Biochemist: The target is a virulence protein from Mycoplasmatota, possibly just one domain of it.

Target sequence: MYGLVFYLKKEILMREYDQGESDYKQAYEDIRDILRHYGFHWLSNSFYFSRSINNLLQITKALQHIKSISWFKKALVSLHVFKMEDLSNFTEYIIGEE

Starting minibinder: SMLDRLIRQTRRNQRSNVQDQRNHLAALRREARAQAGSPDAEEKARQRAEEYRMGMHFLRLRRRNLRRRLRFLRRARAAQ

A model of the two together, with the target as the first chain:
Amino acid sequence: MYGLVFYLKKEILMREYDQGESDYKQAYEDIRDILRHYGFHWLSNSFYFSRSINNLLQITKALQHIKSISWFKKALVSLHVFKMEDLSNFTEYIIGEE
Amino acid sequence: SMLDRLIRQTRRNQRSNVQDQRNHLAALRREARAQAGSPDAEEKARQRAEEYRMGMHFLRLRRRNLRRRLRFLRRARAAQ
């Protein structure tokens, strides 16, 4: 199972996305739509995962696509791809009744 | 023991990384064959070259990290 996480510099994103129109939230939705096409599912913030990706080429195609996005490159602080064994959802356990 | 289990898991991950390299190269070869003679074959070849480099970058870093992890775990076991 593969994961992908990135961090964007907000000040640069606000400047570079949509020619300074400042709707930086739409930038995250654009990336989410792109990554979903390649089999990455949004988890939270800028953290994505895939259970369906079984070949590194699918990941490199996704990376090549987002690399072509000028405002993303300019705002990018870090991006990591990792392979993980398990992903467990503890949300309902934490929220659950005391 | 917990360390023995973690060492075995790390060795499995090393083998998985080798297989991931083989799969990546095989997928690239399949694309090269499918893209042969297309109107944009030269651009597709440049894209495949970049995809190769990105994949090898990931595999190389993961190989290094797995070697480091295995070394650490073996030292920890030896200290018990």

Structural biologist: Every structure and every change in binding here is computed by a model, not measured.

Biochemist: The first round is p.Gln9His, in the binder's first helix, where glutamine only grazes the target's Glu85. What happens?

Structural biologist: Predicted affinity is essentially unchanged. Histidine rests more fully against Glu85, but that contact seems to count for little. The starting design remains the current lead.

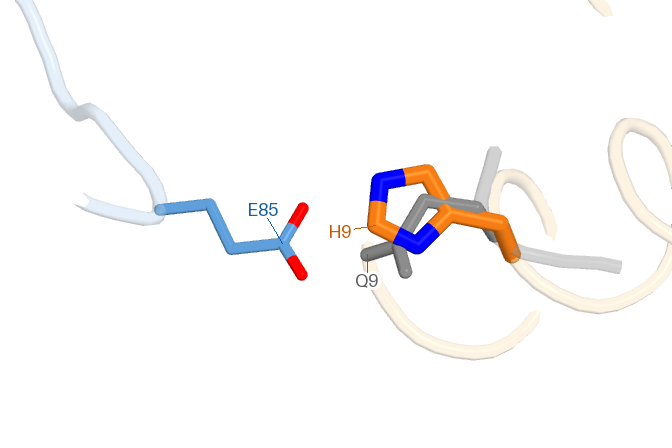
The binder's p.Gln9His beside target Glu85, with the old side chain gray, the new one orange and target residues blue. These views use one predicted model apiece and draw its polar contacts as dashes; the text follows the consensus of the predictions, so the two can differ.

Biochemist: What about p.Asp20Gln? That aspartate, also in the first helix, forms a salt bridge with the target's Lys83.

Structural biologist: The mutation is predicted to diminish binding. The model can't place this variant reliably, so its contacts are unknown, but neutral glutamine presumably can't replace the charge pairing.

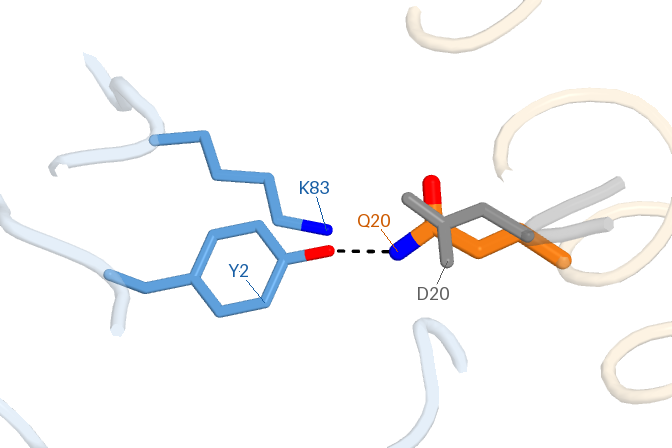
The binder's p.Asp20Gln with target Tyr2 and Lys83.

Biochemist: Further along, the binder's Leu28 lies against the target's Leu57. How does p.Leu28Arg fare?

Structural biologist: It comes out behind in the prediction, with an uncertain binding arrangement. A long, charged side chain is probably a poor partner for that greasy leucine.

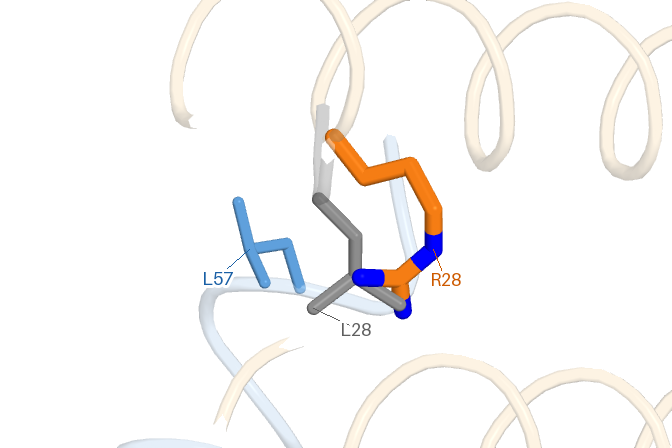
The binder's p.Leu28Arg with target Leu57.

Biochemist: Next is p.Glu31Leu. This first-helix glutamate touches the target's Leu57 and makes a salt bridge to its Lys61.

Structural biologist: The variant is less likely to bind, by the model, and has no dependable placement. Leucine might suit Leu57, but giving up the charge that pairs with Lys61 may cost more.

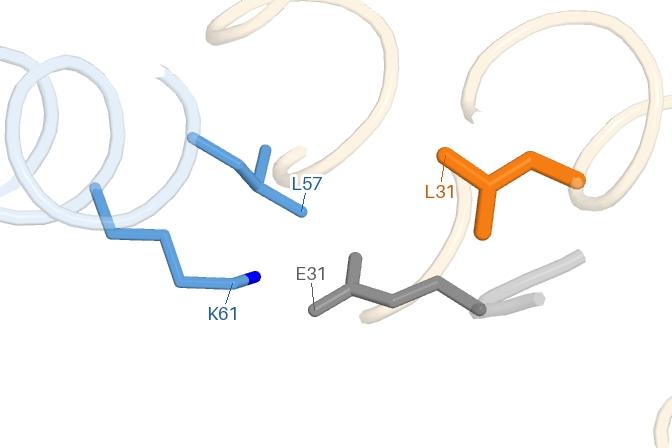
The binder's p.Glu31Leu, overlaid on the earlier design's pose, with target Leu57 and Lys61.

Biochemist: The binder's Ala27 also meets the target's Leu57. What does p.Ala27Ile do?

Structural biologist: Predicted affinity is lower, again without a trustworthy structure. My inference is that the space fits a methyl group, and branched isoleucine crowds it.

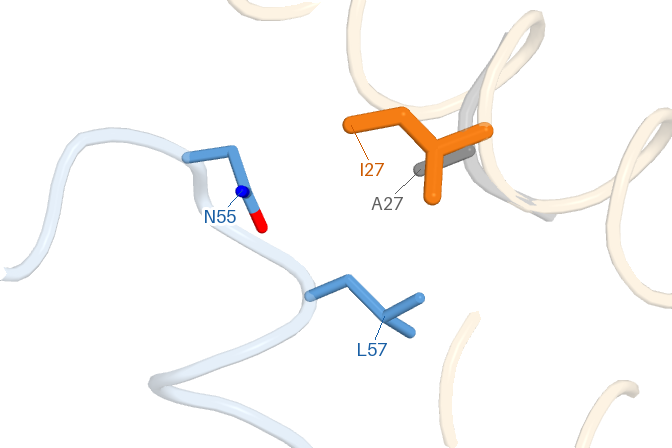
The binder's p.Ala27Ile with target Asn55 and Leu57.

Biochemist: In the binder's second helix, Glu51 touches the target's Leu57, Thr60 and Gln64, and forms a salt bridge with its Lys61. What comes of p.Glu51Trp?

Structural biologist: It is predicted to bind more tightly and becomes the current lead. Tryptophan spreads across those same target residues and hydrogen-bonds to Gln64. Its broad ring, with an NH to donate, probably more than repays the lost salt bridge. The binder's Glu31 slips off target Leu57 but still pairs with Lys61.

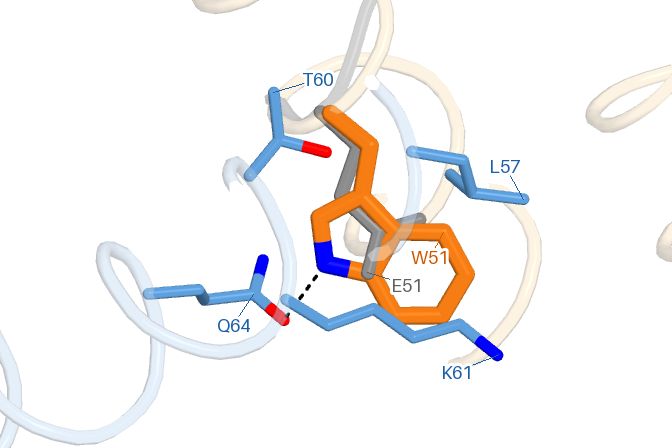
The binder's p.Glu51Trp with target Leu57, Thr60, Lys61 and Gln64.

Biochemist: And p.Trp51Tyr, replacing the ring that now covers that stretch of target helix?

Structural biologist: That comes out behind the current lead in the prediction. Tyrosine reaches the same residues but lacks the hydrogen bond to target Gln64. The binder's Gln47 also loses its contact with Gln64, and its Glu50 loses a hydrogen bond there. Tryptophan's size and shape may support that whole cluster.

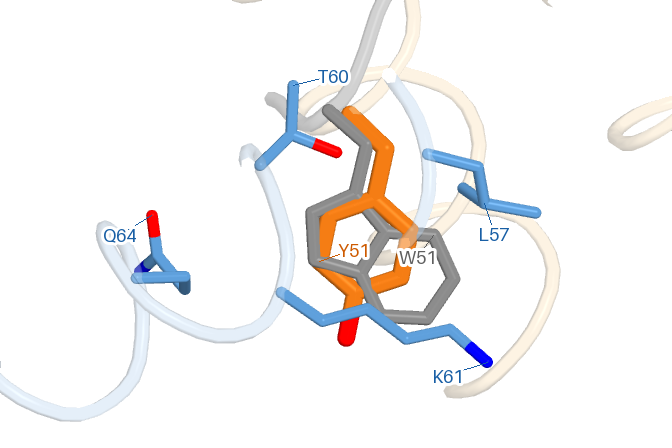
The binder's p.Trp51Tyr with target Leu57, Thr60, Lys61 and Gln64.

Biochemist: Back in the first helix, Asn13 only brushes the target's Glu85. What about p.Asn13Glu?

Structural biologist: It is predicted to bind more weakly. The new glutamate finds no lasting partner, perhaps because Glu85 repels it. Elsewhere, the binder's Asp20 gains a hydrogen bond to target Tyr2, while its Gln47 and Met54 lose touch with target Gln64 and Leu63, respectively.

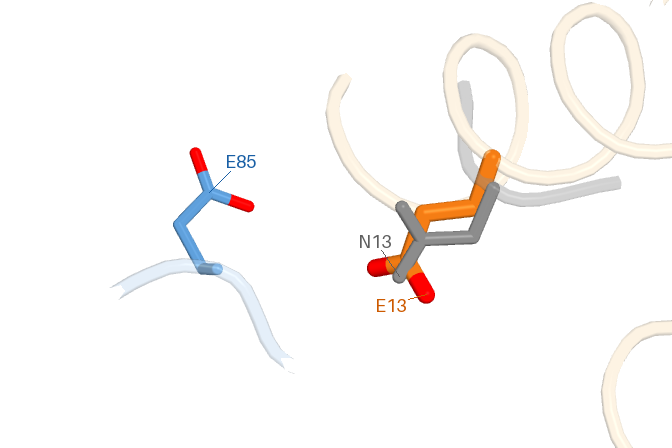
The binder's p.Asn13Glu with target Glu85.

Biochemist: The next round is p.Met54Phe. That second-helix methionine nestles among the target's Thr60, Leu63 and Gln64.

Structural biologist: Predicted affinity is far lower, and the model settles on no convincing complex. Methionine can bend to fit a snug site, whereas a rigid ring probably clashes with the target helix.

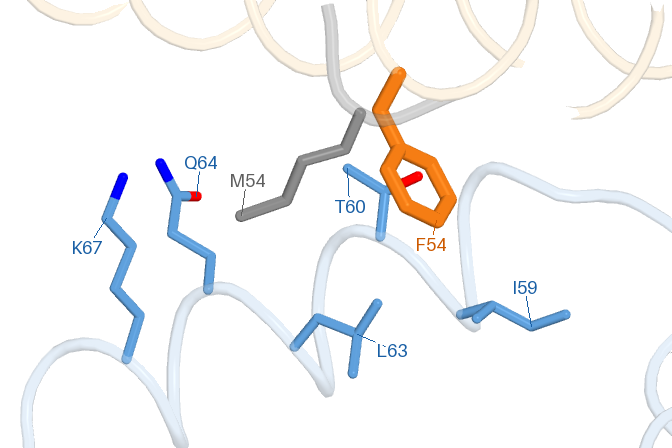
The binder's p.Met54Phe with target Ile59, Thr60, Leu63, Gln64 and Lys67.

Biochemist: One turn back, Glu50 leans on the target's Gln64, hydrogen-bonds to it and forms a salt bridge with its Lys67. How does p.Glu50Ile do?

Structural biologist: It is predicted to diminish binding sharply. Isoleucine only skims Gln64, and the binder's Gln47 comes away from that residue too. The binder gains an Asp20 hydrogen bond to target Tyr2 and regains Glu31's contact with target Leu57, but these apparently can't make up for the missing polar interactions.

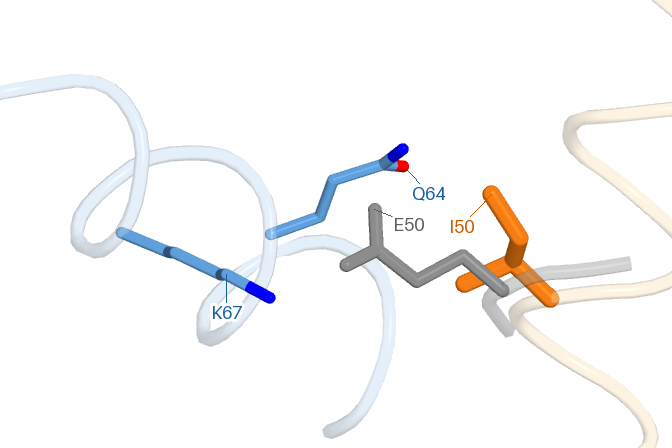
The binder's p.Glu50Ile with target Gln64 and Lys67.

Biochemist: Gly55, in the same binder helix, makes only glancing contact with the target's Leu56 and Thr60. What happens with p.Gly55Gln?

Structural biologist: The variant is much less likely to bind, by the model, which can't position it with confidence. Glycine probably lets the helices approach closely, leaving no room for glutamine. A residue with little contact can still matter through its small size.

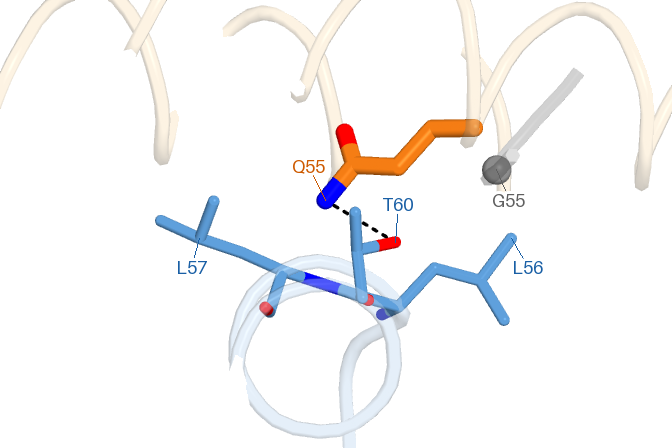
The binder's p.Gly55Gln with target Leu56, Leu57 and Thr60.

Biochemist: Now p.Trp51Ile. The current lead's tryptophan spans the target's Leu57, Thr60, Lys61 and Gln64.

Structural biologist: Predicted affinity is lower. Isoleucine reaches only Thr60 and Gln64, with no hydrogen bond. The binder's His24 lets go of target Leu57, although its Glu31 returns there and its Asp20 bonds to target Tyr2. Together with the tyrosine result, this suggests that the site rewards tryptophan's breadth and hydrogen bonding beyond simple greasiness.

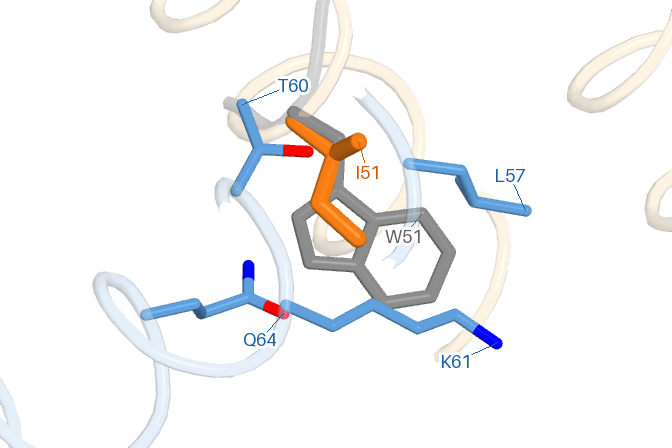
The binder's p.Trp51Ile with target Leu57, Thr60, Lys61 and Gln64.

Biochemist: Phe58, in the binder's second helix, sits against the target's Tyr2, Leu56 and Val81. What does p.Phe58Leu give?

Structural biologist: A design predicted to bind more weakly. Leucine keeps Leu56 and Val81 but misses Tyr2, so it probably underfills this hydrophobic site between the target's helix and strands. The binder's Asp20 picks up a hydrogen bond to Tyr2, while its Gln47 leaves target Gln64.

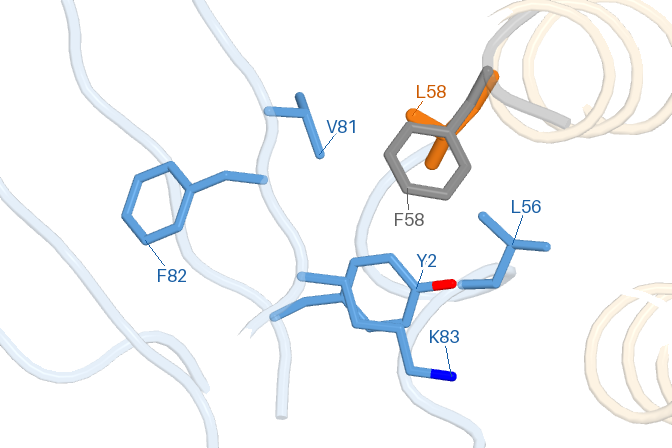
The binder's p.Phe58Leu with target Tyr2, Leu56, Val81, Phe82 and Lys83.

Biochemist: And p.Phe58Met, putting a flexible chain where that same ring sits?

Structural biologist: It also comes out behind in the prediction. Methionine touches the target's Leu56 and Ile59 but neither Tyr2 nor Val81, and the binder's Gln47 again leaves target Gln64. Both replacements lose Tyr2, suggesting that the aromatic ring is what bridges this site.

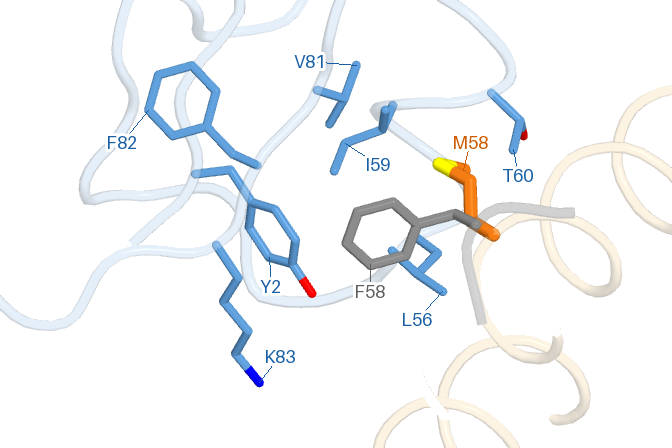
The binder's p.Phe58Met with target Tyr2, Leu56, Ile59, Thr60, Val81, Phe82 and Lys83.

Biochemist: A turn further on, the binder's Arg62 lies along the target's Lys83, both positively charged. What about p.Arg62Ser?

Structural biologist: The mutation is predicted to diminish binding. Serine makes no persistent contact with the target. Arginine's long side chain may contribute more than the nearby like charge takes away.

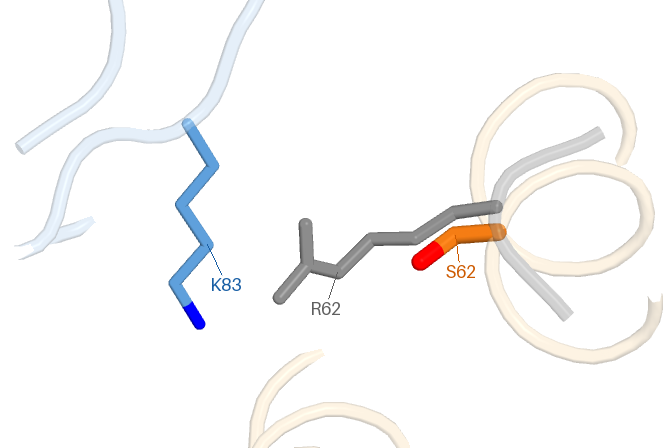
The binder's p.Arg62Ser with target Lys83.

Biochemist: Its neighbor in the binder, Leu61, has no stable contact with the target. How does p.Leu61Asp fare?

Structural biologist: Predicted affinity is higher, so it joins Trp51 in the current lead. Aspartate makes no stable contact either, so the interface doesn't explain the gain. An acid might help balance this arginine-rich helix, but that is speculation.

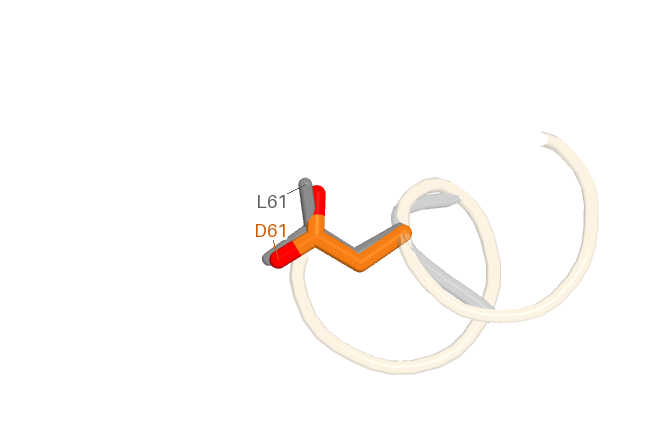
The binder's p.Leu61Asp, with no target residue near enough to be drawn.

Biochemist: Next comes p.Arg62Glu, reversing the binder charge that sits close to the target's Lys83.

Structural biologist: It is less likely to bind, by the model. Glutamate does lie against Lys83 and form a salt bridge, and the binder's Phe58 now touches that lysine too. However, the binder loses hydrogen bonds from Ser16 to target Lys83 and from His24 to the backbone of target Leu57. The new pairing may disturb the first helix's hold. Like serine, glutamate also lacks arginine's reach.

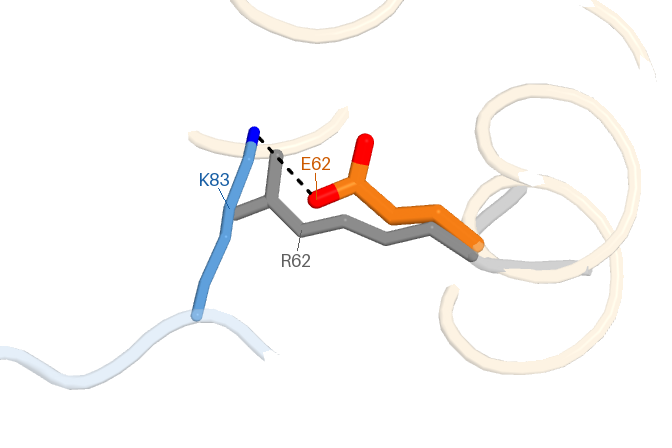
The binder's p.Arg62Glu with target Lys83.

Biochemist: That first-helix His24 rests on the target's Leu56 and Leu57, besides making that backbone hydrogen bond. What does p.His24Phe do?

Structural biologist: It is predicted to boost binding and is carried into the current lead. Phenylalanine gives up the hydrogen bond but keeps both leucines and reaches target Thr60, while the binder's Asn23 regains a backbone hydrogen bond with target Asn55. A larger, nonpolar ring probably suits this greasy patch better.

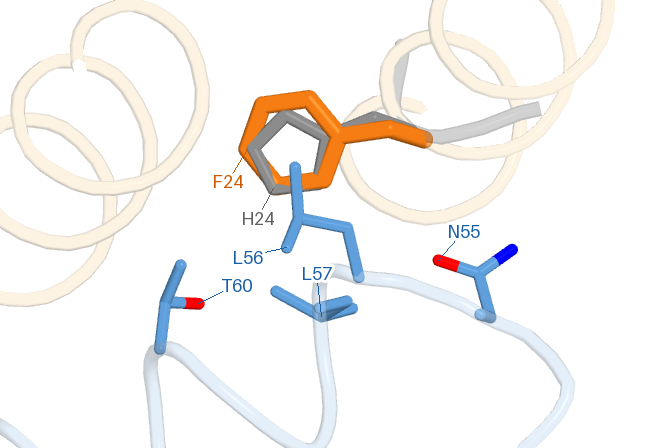
The binder's p.His24Phe with target Asn55, Leu56, Leu57 and Thr60.

Biochemist: And p.Phe24Ile, replacing the ring that covers the target's Leu56, Leu57 and Thr60?

Structural biologist: That is predicted to bind more weakly. Isoleucine holds the leucines but, like histidine, misses Thr60, so phenylalanine's extra reach seems to matter. At target Gln64, the binder's Met54 gains contact while its Gln47 loses a backbone hydrogen bond.

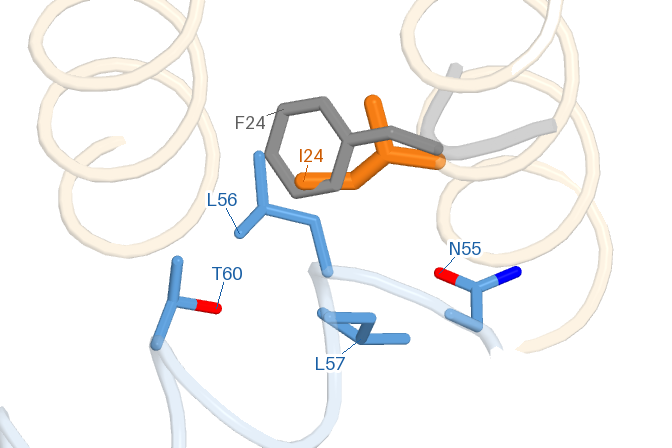
The binder's p.Phe24Ile with target Asn55, Leu56, Leu57 and Thr60.

Biochemist: Which design is best overall?

Structural biologist: The one carrying p.His24Phe, p.Glu51Trp and p.Leu61Asp. It comes out far ahead of the start in the prediction, and its interface is modelled with confidence.

Final sequence: SMLDRLIRQTRRNQRSNVQDQRNFLAALRREARAQAGSPDAEEKARQRAEWYRMGMHFLRDRRRNLRRRLRFLRRARAAQ

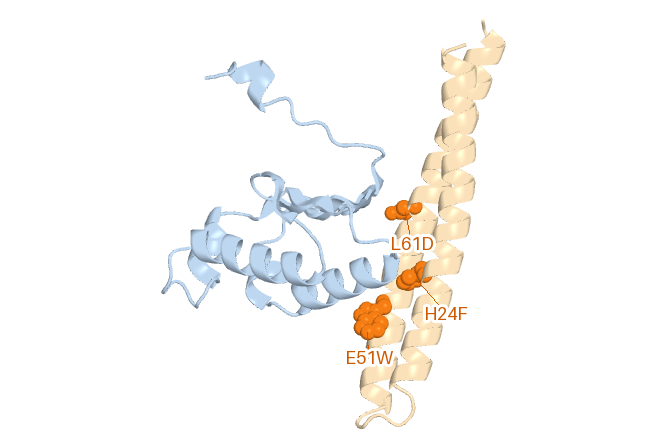
The final complex, with the target pale blue, the binder pale orange and side chains that differ from the start as orange spheres.

Biochemist: So what does this target want from a binder?

Structural biologist: The predictions favor aromatic rings at particular binder positions: Phe24 over the target's Leu56, Leu57 and Thr60, Trp51 along its helix from Leu57 to Gln64, and Phe58 against its Tyr2, Leu56, Val81 and Phe82. Between them, the binder does best with small Ala27 and Gly55, hydrophobic Leu28 and flexible Met54.

Around that core, the model favors binder acids facing target lysines: Asp20 with Lys83, Glu31 with Lys61, and Glu50 with Lys67 as well as Gln64. It also prefers Arg62 and Asp61 in the binder, for less certain reasons.

The predictions argue against shrinking the rings, adding bulk at binder positions 27, 54 or 55, neutralizing the paired acids, or putting a charge at binder position 28 or an acid at 13. Nor is a new salt bridge automatically a predicted gain, since it can come with lost contacts elsewhere.